The target is a MarR family transcriptional regulator from Xanthomonadaceae.

Target sequence: MAFKRHPSELAKFIQNAKGENCVRARLWYAMRVLRSFTVSDLLAVAEIENRRTTSSFLNTLARAGFLVARRGNRGRREETSFRLARNSGPQCPAVLRNGAAVWDFNTNTEHPVK

Starting nanobody, numbered sequentially along the chain: QVQLQESGGGLVQAGGSLRLSCAASAALSPSDGVGWYRQAPGKERAAAAAAFSPRRTYAADSVKGRFTISRDNAKNTVYLQMNSLKPEDTAVYYCAAGDPSTGEFAYWGQGTQVTVSS

Modelled complex:
Amino acid sequence: MAFKRHPSELAKFIQNAKGENCVRARLWYAMRVLRSFTVSDLLAVAEIENRRTTSSFLNTLARAGFLVARRGNRGRREETSFRLARNSGPQCPAVLRNGAAVWDFNTNTEHPVK
Amino acid sequence: QVQLQESGGGLVQAGGSLRLSCAASAALSPSDGVGWYRQAPGKERAAAAAAFSPRRTYAADSVKGRFTISRDNAKNTVYLQMNSLKPEDTAVYYCAAGDPSTGEFAYWGQGTQVTVSS
Repeated sequence: MAFKRHPSELAKFIQNAKGENCVRARLWYAMRVLRSFTVSDLLAVAEIENRRTTSSFLNTLARAGFLVARRGNRGRREETSFRLARNSGPQCPAVLRNGAAVWDFNTNTEHPVK
Repeated sequence: QVQLQESGGGLVQAGGSLRLSCAASAALSPSDGVGWYRQAPGKERAAAAAAFSPRRTYAADSVKGRFTISRDNAKNTVYLQMNSLKPEDTAVYYCAAGDPSTGEFAYWGQGTQVTVSS
């Protein structure tokens, strides 16, 4: 199915998302510095308290191809680890359409959440 | 502008310890972060340990409990204490420092080889 967007509506949405979320920008910068991390690592490094929204963001990025997830060893109480797979630049990706896609501001490309 | 120089690498037997030092050519800002990265043959460079403040620290799962990063601001020196070394810790270790606000440290050393024999 072809992807359709009204140009002015998409531009407004991207503009608002680009300016919108300091928390996600801090998480993105921590991801770029560390390259490999758990949710707990990011909460500590970025000084973020909300684990659930952080975990949801990481999972969305993984389903869009920005991260690769590896489930942890439950016998050793290990968290899921993530590795940064798409590191296109310093601008934080934005989640579009309630989680259906991720916008990459560094390349101005859209990446579907599978 | 700031130069970083690592020292303390070398050959060590598994189970042994090494302490890496990283001398900065000028004082780092108290708000600067510091980190140790490593690159093993055939792998990408990745953070082994980092500190952004006393409470904002990181250690890779593979080194947690064995590696400790520390910083002596009076001496402009960053340390990595590596204990219980394993052959898989063999890598070139790089010191990094600066304001990581865009996701990259500004200053990097040239690296020091650590080789852990079995």

Every structure and effect described here is computed, and none has been confirmed by experiment.

The first mutant changes the binder's Phe52 to Tyr in CDR2 and Pro100 to Phe in CDR3. For binding to the target, the pair is predicted to be severely detrimental. In the starting design, which is the initial template, Phe52 packs against the target's helical Val33 and Val45, while Pro100 only grazes target Tyr29 and Val33. The mutant has no reliable binding pose, so its contacts cannot be read and the loss cannot be assigned to either mutation.

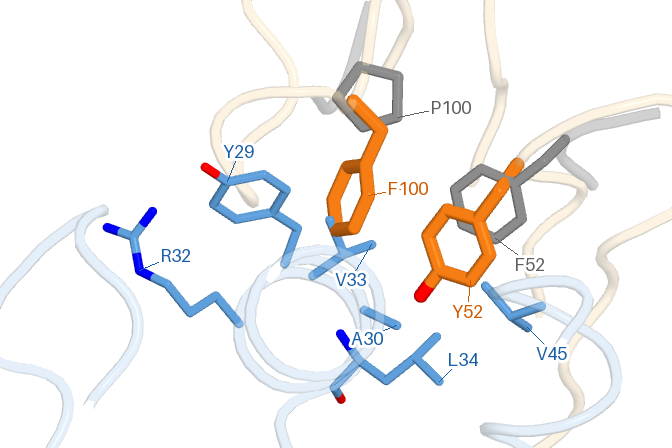
Phe52 to Tyr and Pro100 to Phe, overlaid on the template's pose near target Tyr29, Val33 and Val45, with old side chains gray, new ones orange and target residues blue. In every panel, a dashed line is a polar contact in that particular model; a bond that most other predictions lack is treated as absent in the text.

The next mutant combines Phe52 to Ser, Thr57 to Met, Pro100 to Val and Thr102 to Ser. The expected outcome for engagement of the target is a large loss. It gives up the ring at 52 and alters CDR2's Thr57, which brushes target Ala44 and Val45, along with CDR3's Thr102, whose backbone hydrogen-bonds to target Arg32. No dependable pose emerges, and the four effects cannot be separated.

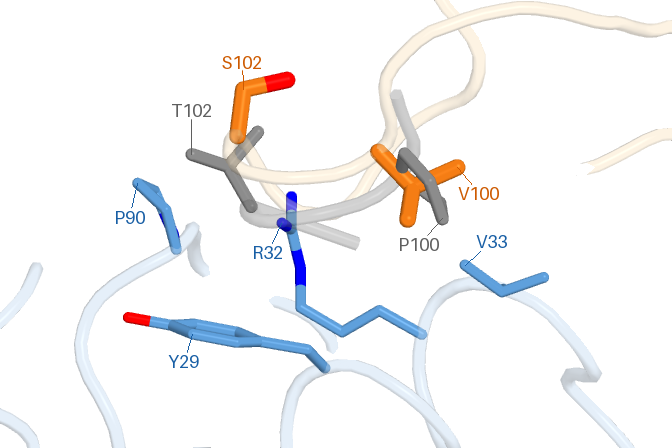
Pro100 to Val and Thr102 to Ser, overlaid on the template's pose near target Tyr29, Arg32 and Val33.

Tyr58 to Lys, in CDR2, leaves the nanobody a far weaker binder in the prediction. The tyrosine rests on the target's Leu34 and Asp41 and hydrogen-bonds to the backbone of Ser36 in a target loop. Lysine could in principle pair with Asp41, but the mutant finds no settled pose. A flexible, charged chain is probably a poor substitute for a flat ring against the leucine.

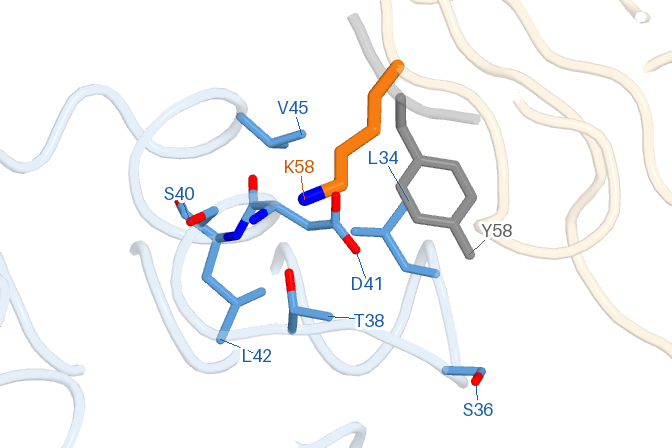
Tyr58 to Lys, overlaid on the template's pose beside target Leu34, Ser36 and Asp41.

Applied to the template, Phe52 to Val strongly disfavors modelled binding. The side chain stays hydrophobic, yet the complex can no longer be placed with confidence. Valine is presumably too short to span the target's Val33 and Val45 as the phenyl ring does.

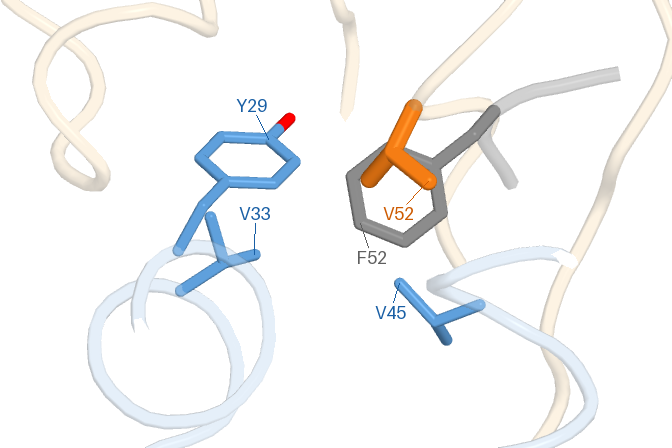
Phe52 to Val, with target Tyr29, Val33 and Val45.

Arg55 to Thr and Thr57 to Ile, both in CDR2, are together predicted to be beneficial for binding. Neither residue at 55 makes a lasting contact with the target, and Ile57 only skims target Val45. The visible gain is nearby, where the binder's Phe52 now also packs against target Leu34. The pair may help by seating the loop better, though neither mutation is tested alone. This mutant becomes the template.

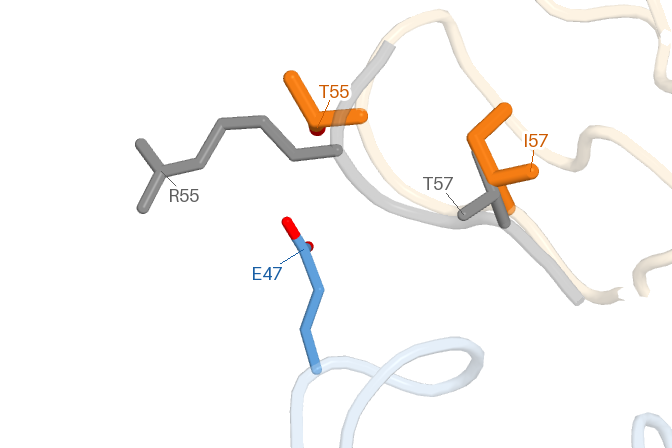
Arg55 to Thr and Thr57 to Ile, with target Glu47.

For Thr102 to Asp, the computed outcome is a loss of engagement. The backbone hydrogen bond to target Arg32 survives, but contacts shift elsewhere. The binder's Glu44 gains a salt bridge with target Arg83, its Ala47 a backbone hydrogen bond with Leu34, and its Tyr58 packing on Val45. Meanwhile Phe52 leaves Leu34, Arg56 stops packing on Val45, and Tyr58 loses its bond to Ser36. In this template, the disturbance to CDR2 seems to outweigh the gains.

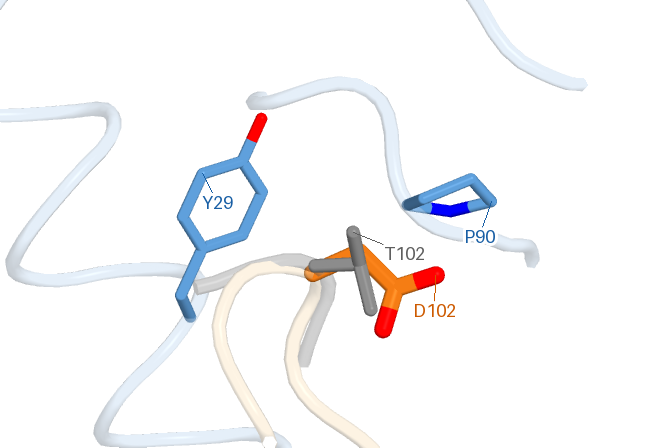
Thr102 to Asp, with target Tyr29 and Pro90.

Glu104 to Trp, in CDR3, is expected to leave the nanobody a weaker binder. The glutamate forms a salt bridge with the target's Arg32, whereas tryptophan makes only glancing contact with Arg32 and Val33. The likely problem is that a bulky ring displaces a polar contact while finding no real packing of its own.

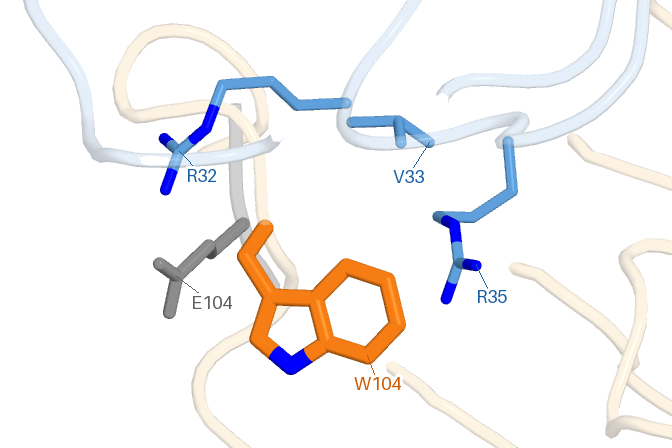
Glu104 to Trp, with target Arg32, Val33 and Arg35.

Applied to the template, Ser101 to Asn in CDR3 favors predicted binding. Both side chains merely brush the target's Tyr29, and the mutant actually loses the Thr102 backbone hydrogen bond and the Glu104 salt bridge to target Arg32. The contacts do not explain the gain, but they do suggest that this salt bridge is dispensable. Asn101 joins Thr55 and Ile57 in the template.

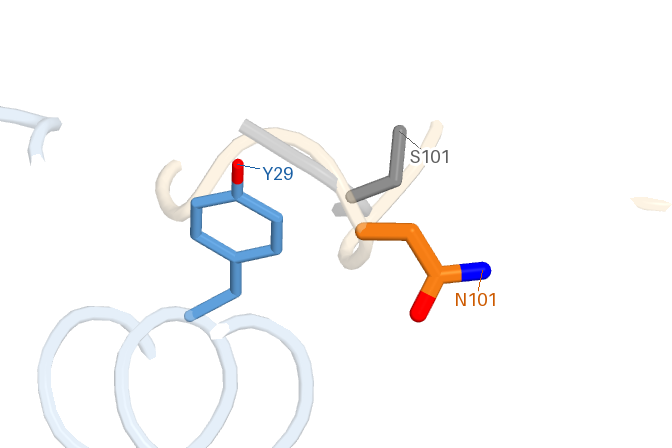
Ser101 to Asn, with target Tyr29.

For binding to the target, Phe52 to Asn is computed to be highly detrimental. In the current template the ring covers a nonpolar patch formed by the target's Ala30, Val33, Leu34 and Val45. With asparagine there is no trustworthy pose, plausibly because a small amide covers little of that patch and finds no side chain there to hydrogen-bond with.

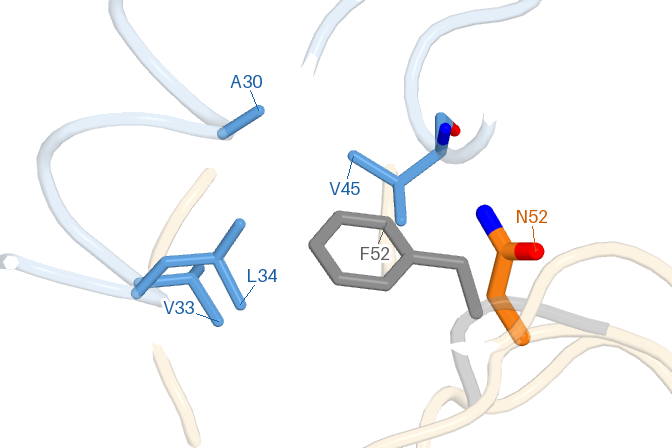
Phe52 to Asn, overlaid on the template's pose beside target Ala30, Val33, Leu34 and Val45.

The predicted outcome of Phe52 to Leu is a steep loss of engagement. Leucine is a conservative replacement, large and nonpolar, but it too leaves the pose unresolved. Taken with the valine result, this suggests that hydrophobicity alone is insufficient and that the patch needs the reach and flat face of the ring.

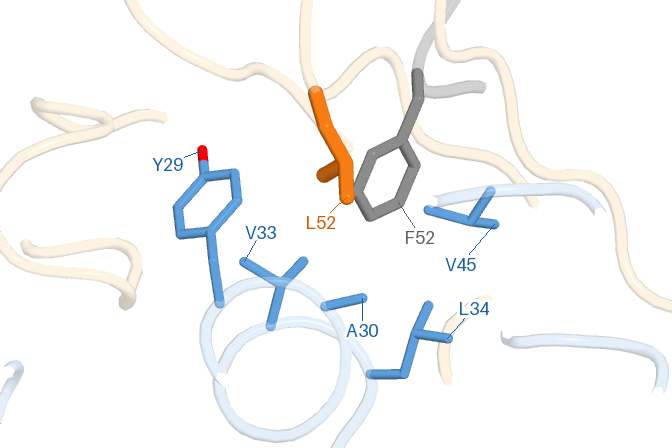
Phe52 to Leu, with target Tyr29, Ala30, Val33, Leu34 and Val45.

Tyr58 to Arg together with Glu104 to Gly leaves a much weaker binder in the model. Arg58 packs on the target's Leu34, Asp41 and Val45 and forms a salt bridge with Asp41, but it lacks the tyrosine's bond to Ser36. The binder's framework Lys64 also loses its own bridge to Asp41, so one ion pair simply replaces another. Gly104, like the glutamate in this template, hardly meets target Arg32 and Val33. Either mutation may contribute, though the result echoes that of lysine at 58.

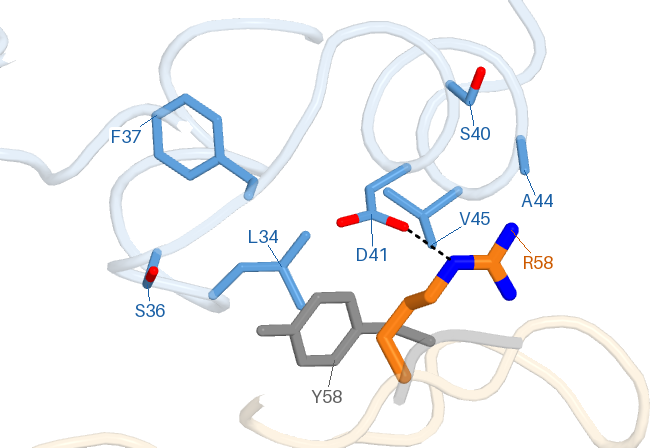
Tyr58 to Arg, with target Leu34, Ser36, Asp41 and Val45.

Applied together, Arg56 to His, Pro100 to Trp, Thr102 to Ile and Gly103 to Trp heavily disfavor predicted binding. In the template, CDR2's Arg56 hydrogen-bonds to the backbone of target Val45 and packs against Val45 and Glu47. The three CDR3 residues lie lightly along the target helix bearing Tyr29, Arg32 and Val33. The mutant has no credible pose. Crowding by the tryptophans and loss of the arginine's reach are both possible causes.

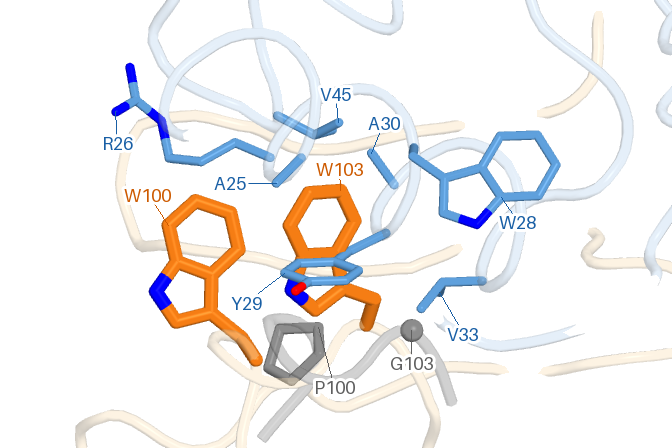
Pro100 to Trp and Gly103 to Trp, overlaid on the template's pose near target Trp28, Tyr29 and Val33.

Gly103 to Ala is predicted to be very detrimental to binding. The glycine sits in light contact with the target's Tyr29, Arg32 and Val33. Alanine gains a backbone hydrogen bond to Arg32, while the binder's Asn101 packs on Tyr29 and its Glu104 pairs with target Arg35, but Tyr58 loses its bond to Ser36. These changes do not account for so large a drop. The loop may need glycine's backbone freedom, or its lack of a side chain, to fit against the helix.

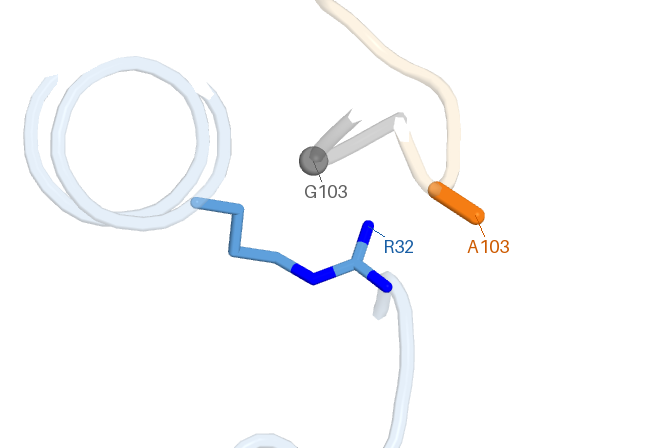
Gly103 to Ala beside target Arg32, with the template laid onto the mutant's pose.

For Arg56 to Tyr, Ile57 to Pro, Tyr58 to Val and Gly103 to Pro combined, the modelled outcome is a major loss of engagement. The mutations replace the CDR2 stretch that meets the target's Leu34, Ser36, Asp41, Val45 and Glu47, and put a rigid residue in place of the CDR3 glycine. No convincing pose remains. Proline restricts the backbone and cannot donate a backbone hydrogen bond, but no single cause can be picked out.

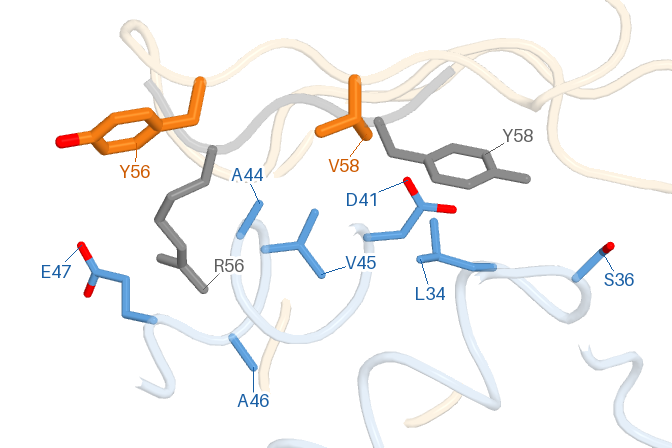
Arg56 to Tyr and Tyr58 to Val, overlaid on the template's pose near target Leu34, Asp41, Val45 and Glu47.

Tyr58 to Leu is expected to leave the nanobody a far weaker binder. Leucine keeps some nonpolar bulk but has neither the ring that lies on target Leu34 and Asp41 nor the hydroxyl available to Ser36, and the pose becomes uncertain. Since charged and aliphatic replacements both fare badly, aromatic shape is probably important here.

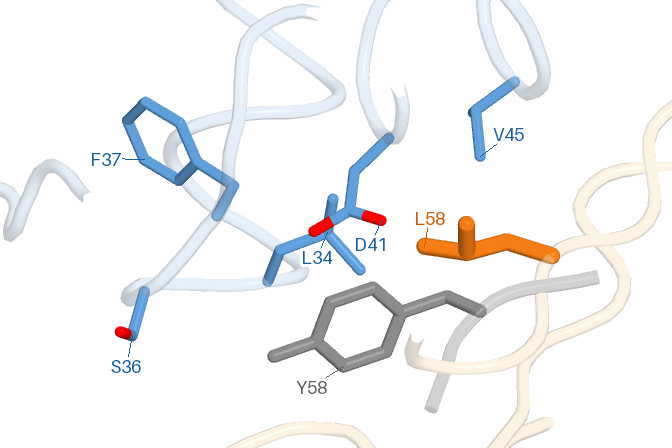
Tyr58 to Leu, with target Leu34, Ser36, Asp41 and Val45.

Applied to the template on its own, Phe52 to Tyr sharply disfavors computed binding. The only addition is a hydroxyl, yet no reliable pose is found. The patch of target Ala30, Val33, Leu34 and Val45 may have no room for that group, or may bury it without a partner. This mutation could be enough to explain the first mutant's loss.

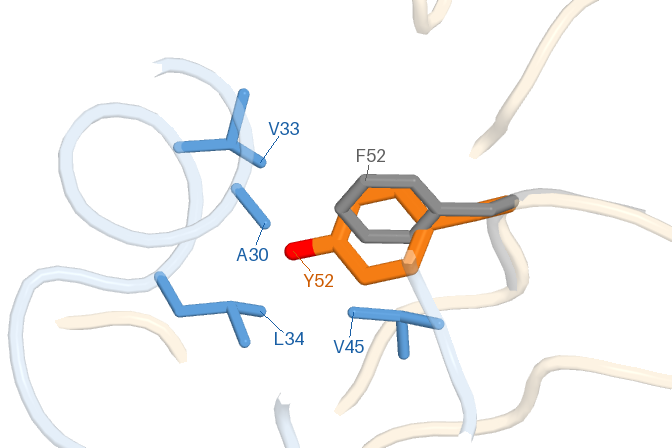
Phe52 to Tyr, overlaid on the template's pose beside target Ala30, Val33, Leu34 and Val45.

For binding to the target, Thr102 to Val is predicted to be about neutral. Valine has nearly the shape of threonine and makes the same faint contact with the target's Tyr29 and Arg32, so the threonine hydroxyl appears to contribute little. The template keeps Thr102.

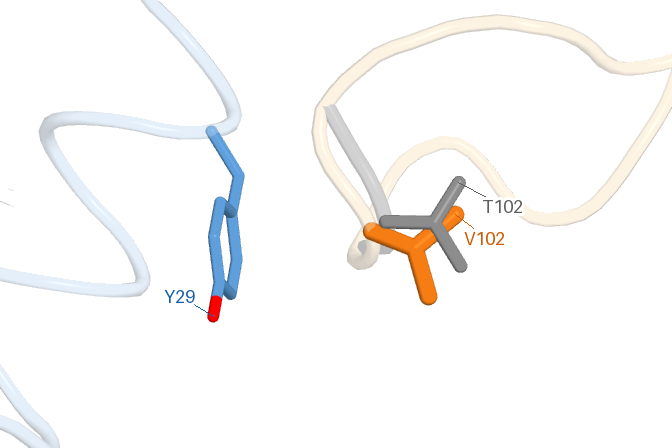
Thr102 to Val, with target Tyr29.

Another mutant combines Asp32 to Tyr in the binder's CDR1 with Tyr58 to Phe, Asn101 to Lys and Thr102 to Asp. The predicted outcome for engagement of the target is an improvement. The binder's position 32 makes no persistent contact before or after. Phe58 keeps the packing on target Leu34 and Asp41 without the bond to Ser36, which suggests that the ring matters more than the hydroxyl. Lys101 packs against target Tyr29, and the Asp102 backbone hydrogen-bonds to target Arg32.

Tyr29 also gains packing from the binder's Phe52 and Pro100 and a hydrogen bond from Arg56. This closer enclosure may explain the gain, but no one mutation can take the credit, and Asp102 alone is unfavorable in an earlier template. All four mutations are carried forward.

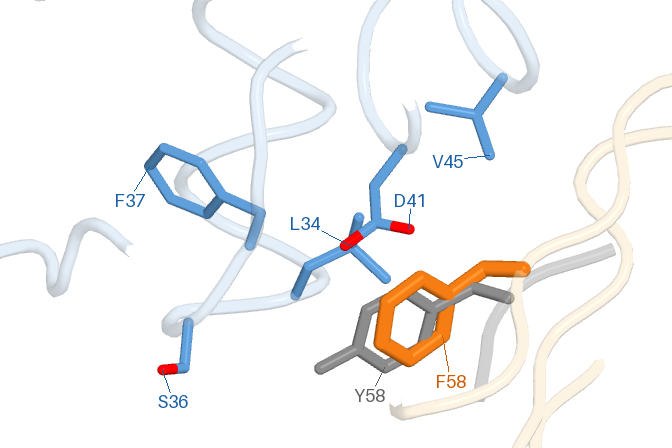
Tyr58 to Phe, with target Leu34, Ser36, Asp41 and Val45.

That mutant is the best design overall, with a confidently modelled interface and predicted binding far better than the start. It differs from the starting nanobody at Tyr32, Thr55, Ile57, Phe58, Lys101 and Asp102.

Final sequence: QVQLQESGGGLVQAGGSLRLSCAASAALSPSYGVGWYRQAPGKERAAAAAAFSPTRIFAADSVKGRFTISRDNAKNTVYLQMNSLKPEDTAVYYCAAGDPKDGEFAYWGQGTQVTVSS

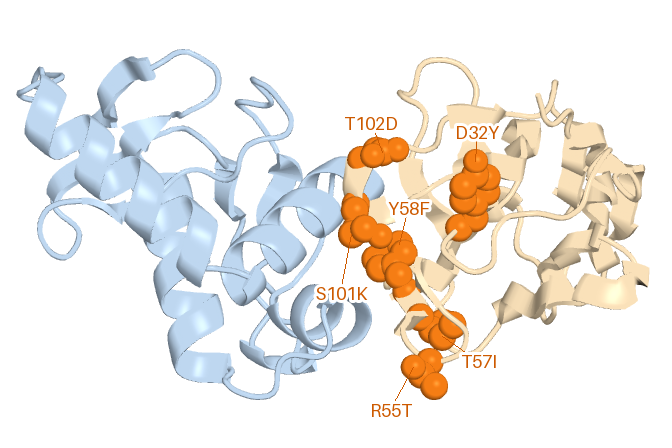
The whole final complex, with the target pale blue, the binder pale orange and the side chains that differ from the start as orange spheres.

On this target, the predictions favor a binder that covers the nonpolar helical surface around Val33, Leu34 and Val45 with two aromatic rings from CDR2. Binder position 52 needs phenylalanine, since smaller, polar and aliphatic residues, and even tyrosine, all lose heavily. Position 58 takes tyrosine or, in the best design, phenylalanine over target Leu34 and Asp41. The binder's Ala47 and Phe105 extend this packing, while its Tyr37 and Gly103 hydrogen-bond to the backbone of target Val33.

Around that core, the best model surrounds target Tyr29 with the binder's Phe52, Arg56, Pro100 and Lys101. The long Arg56 side chain also reaches target Val45 and Glu47, Thr55 hydrogen-bonds to Glu47, and Lys64 pairs with target Asp41. Arg56 and Pro100 are only ever replaced alongside other residues, so their individual importance is uncertain. The binder's Asp61 lies close to the like-charged Asp41, and changing it remains untested.

The predictions leave some room for variation at binder positions 55, 57, 101 and 102, although the effect at 102 may depend on the other mutations present. They argue against any side chain at 103, against tryptophan at 104, and against trading the ring at 58 for an aliphatic chain or a positive charge aimed at target Asp41. Added salt bridges do not reliably improve predicted binding here, whereas every improved design keeps both aromatic rings and the CDR3 glycine.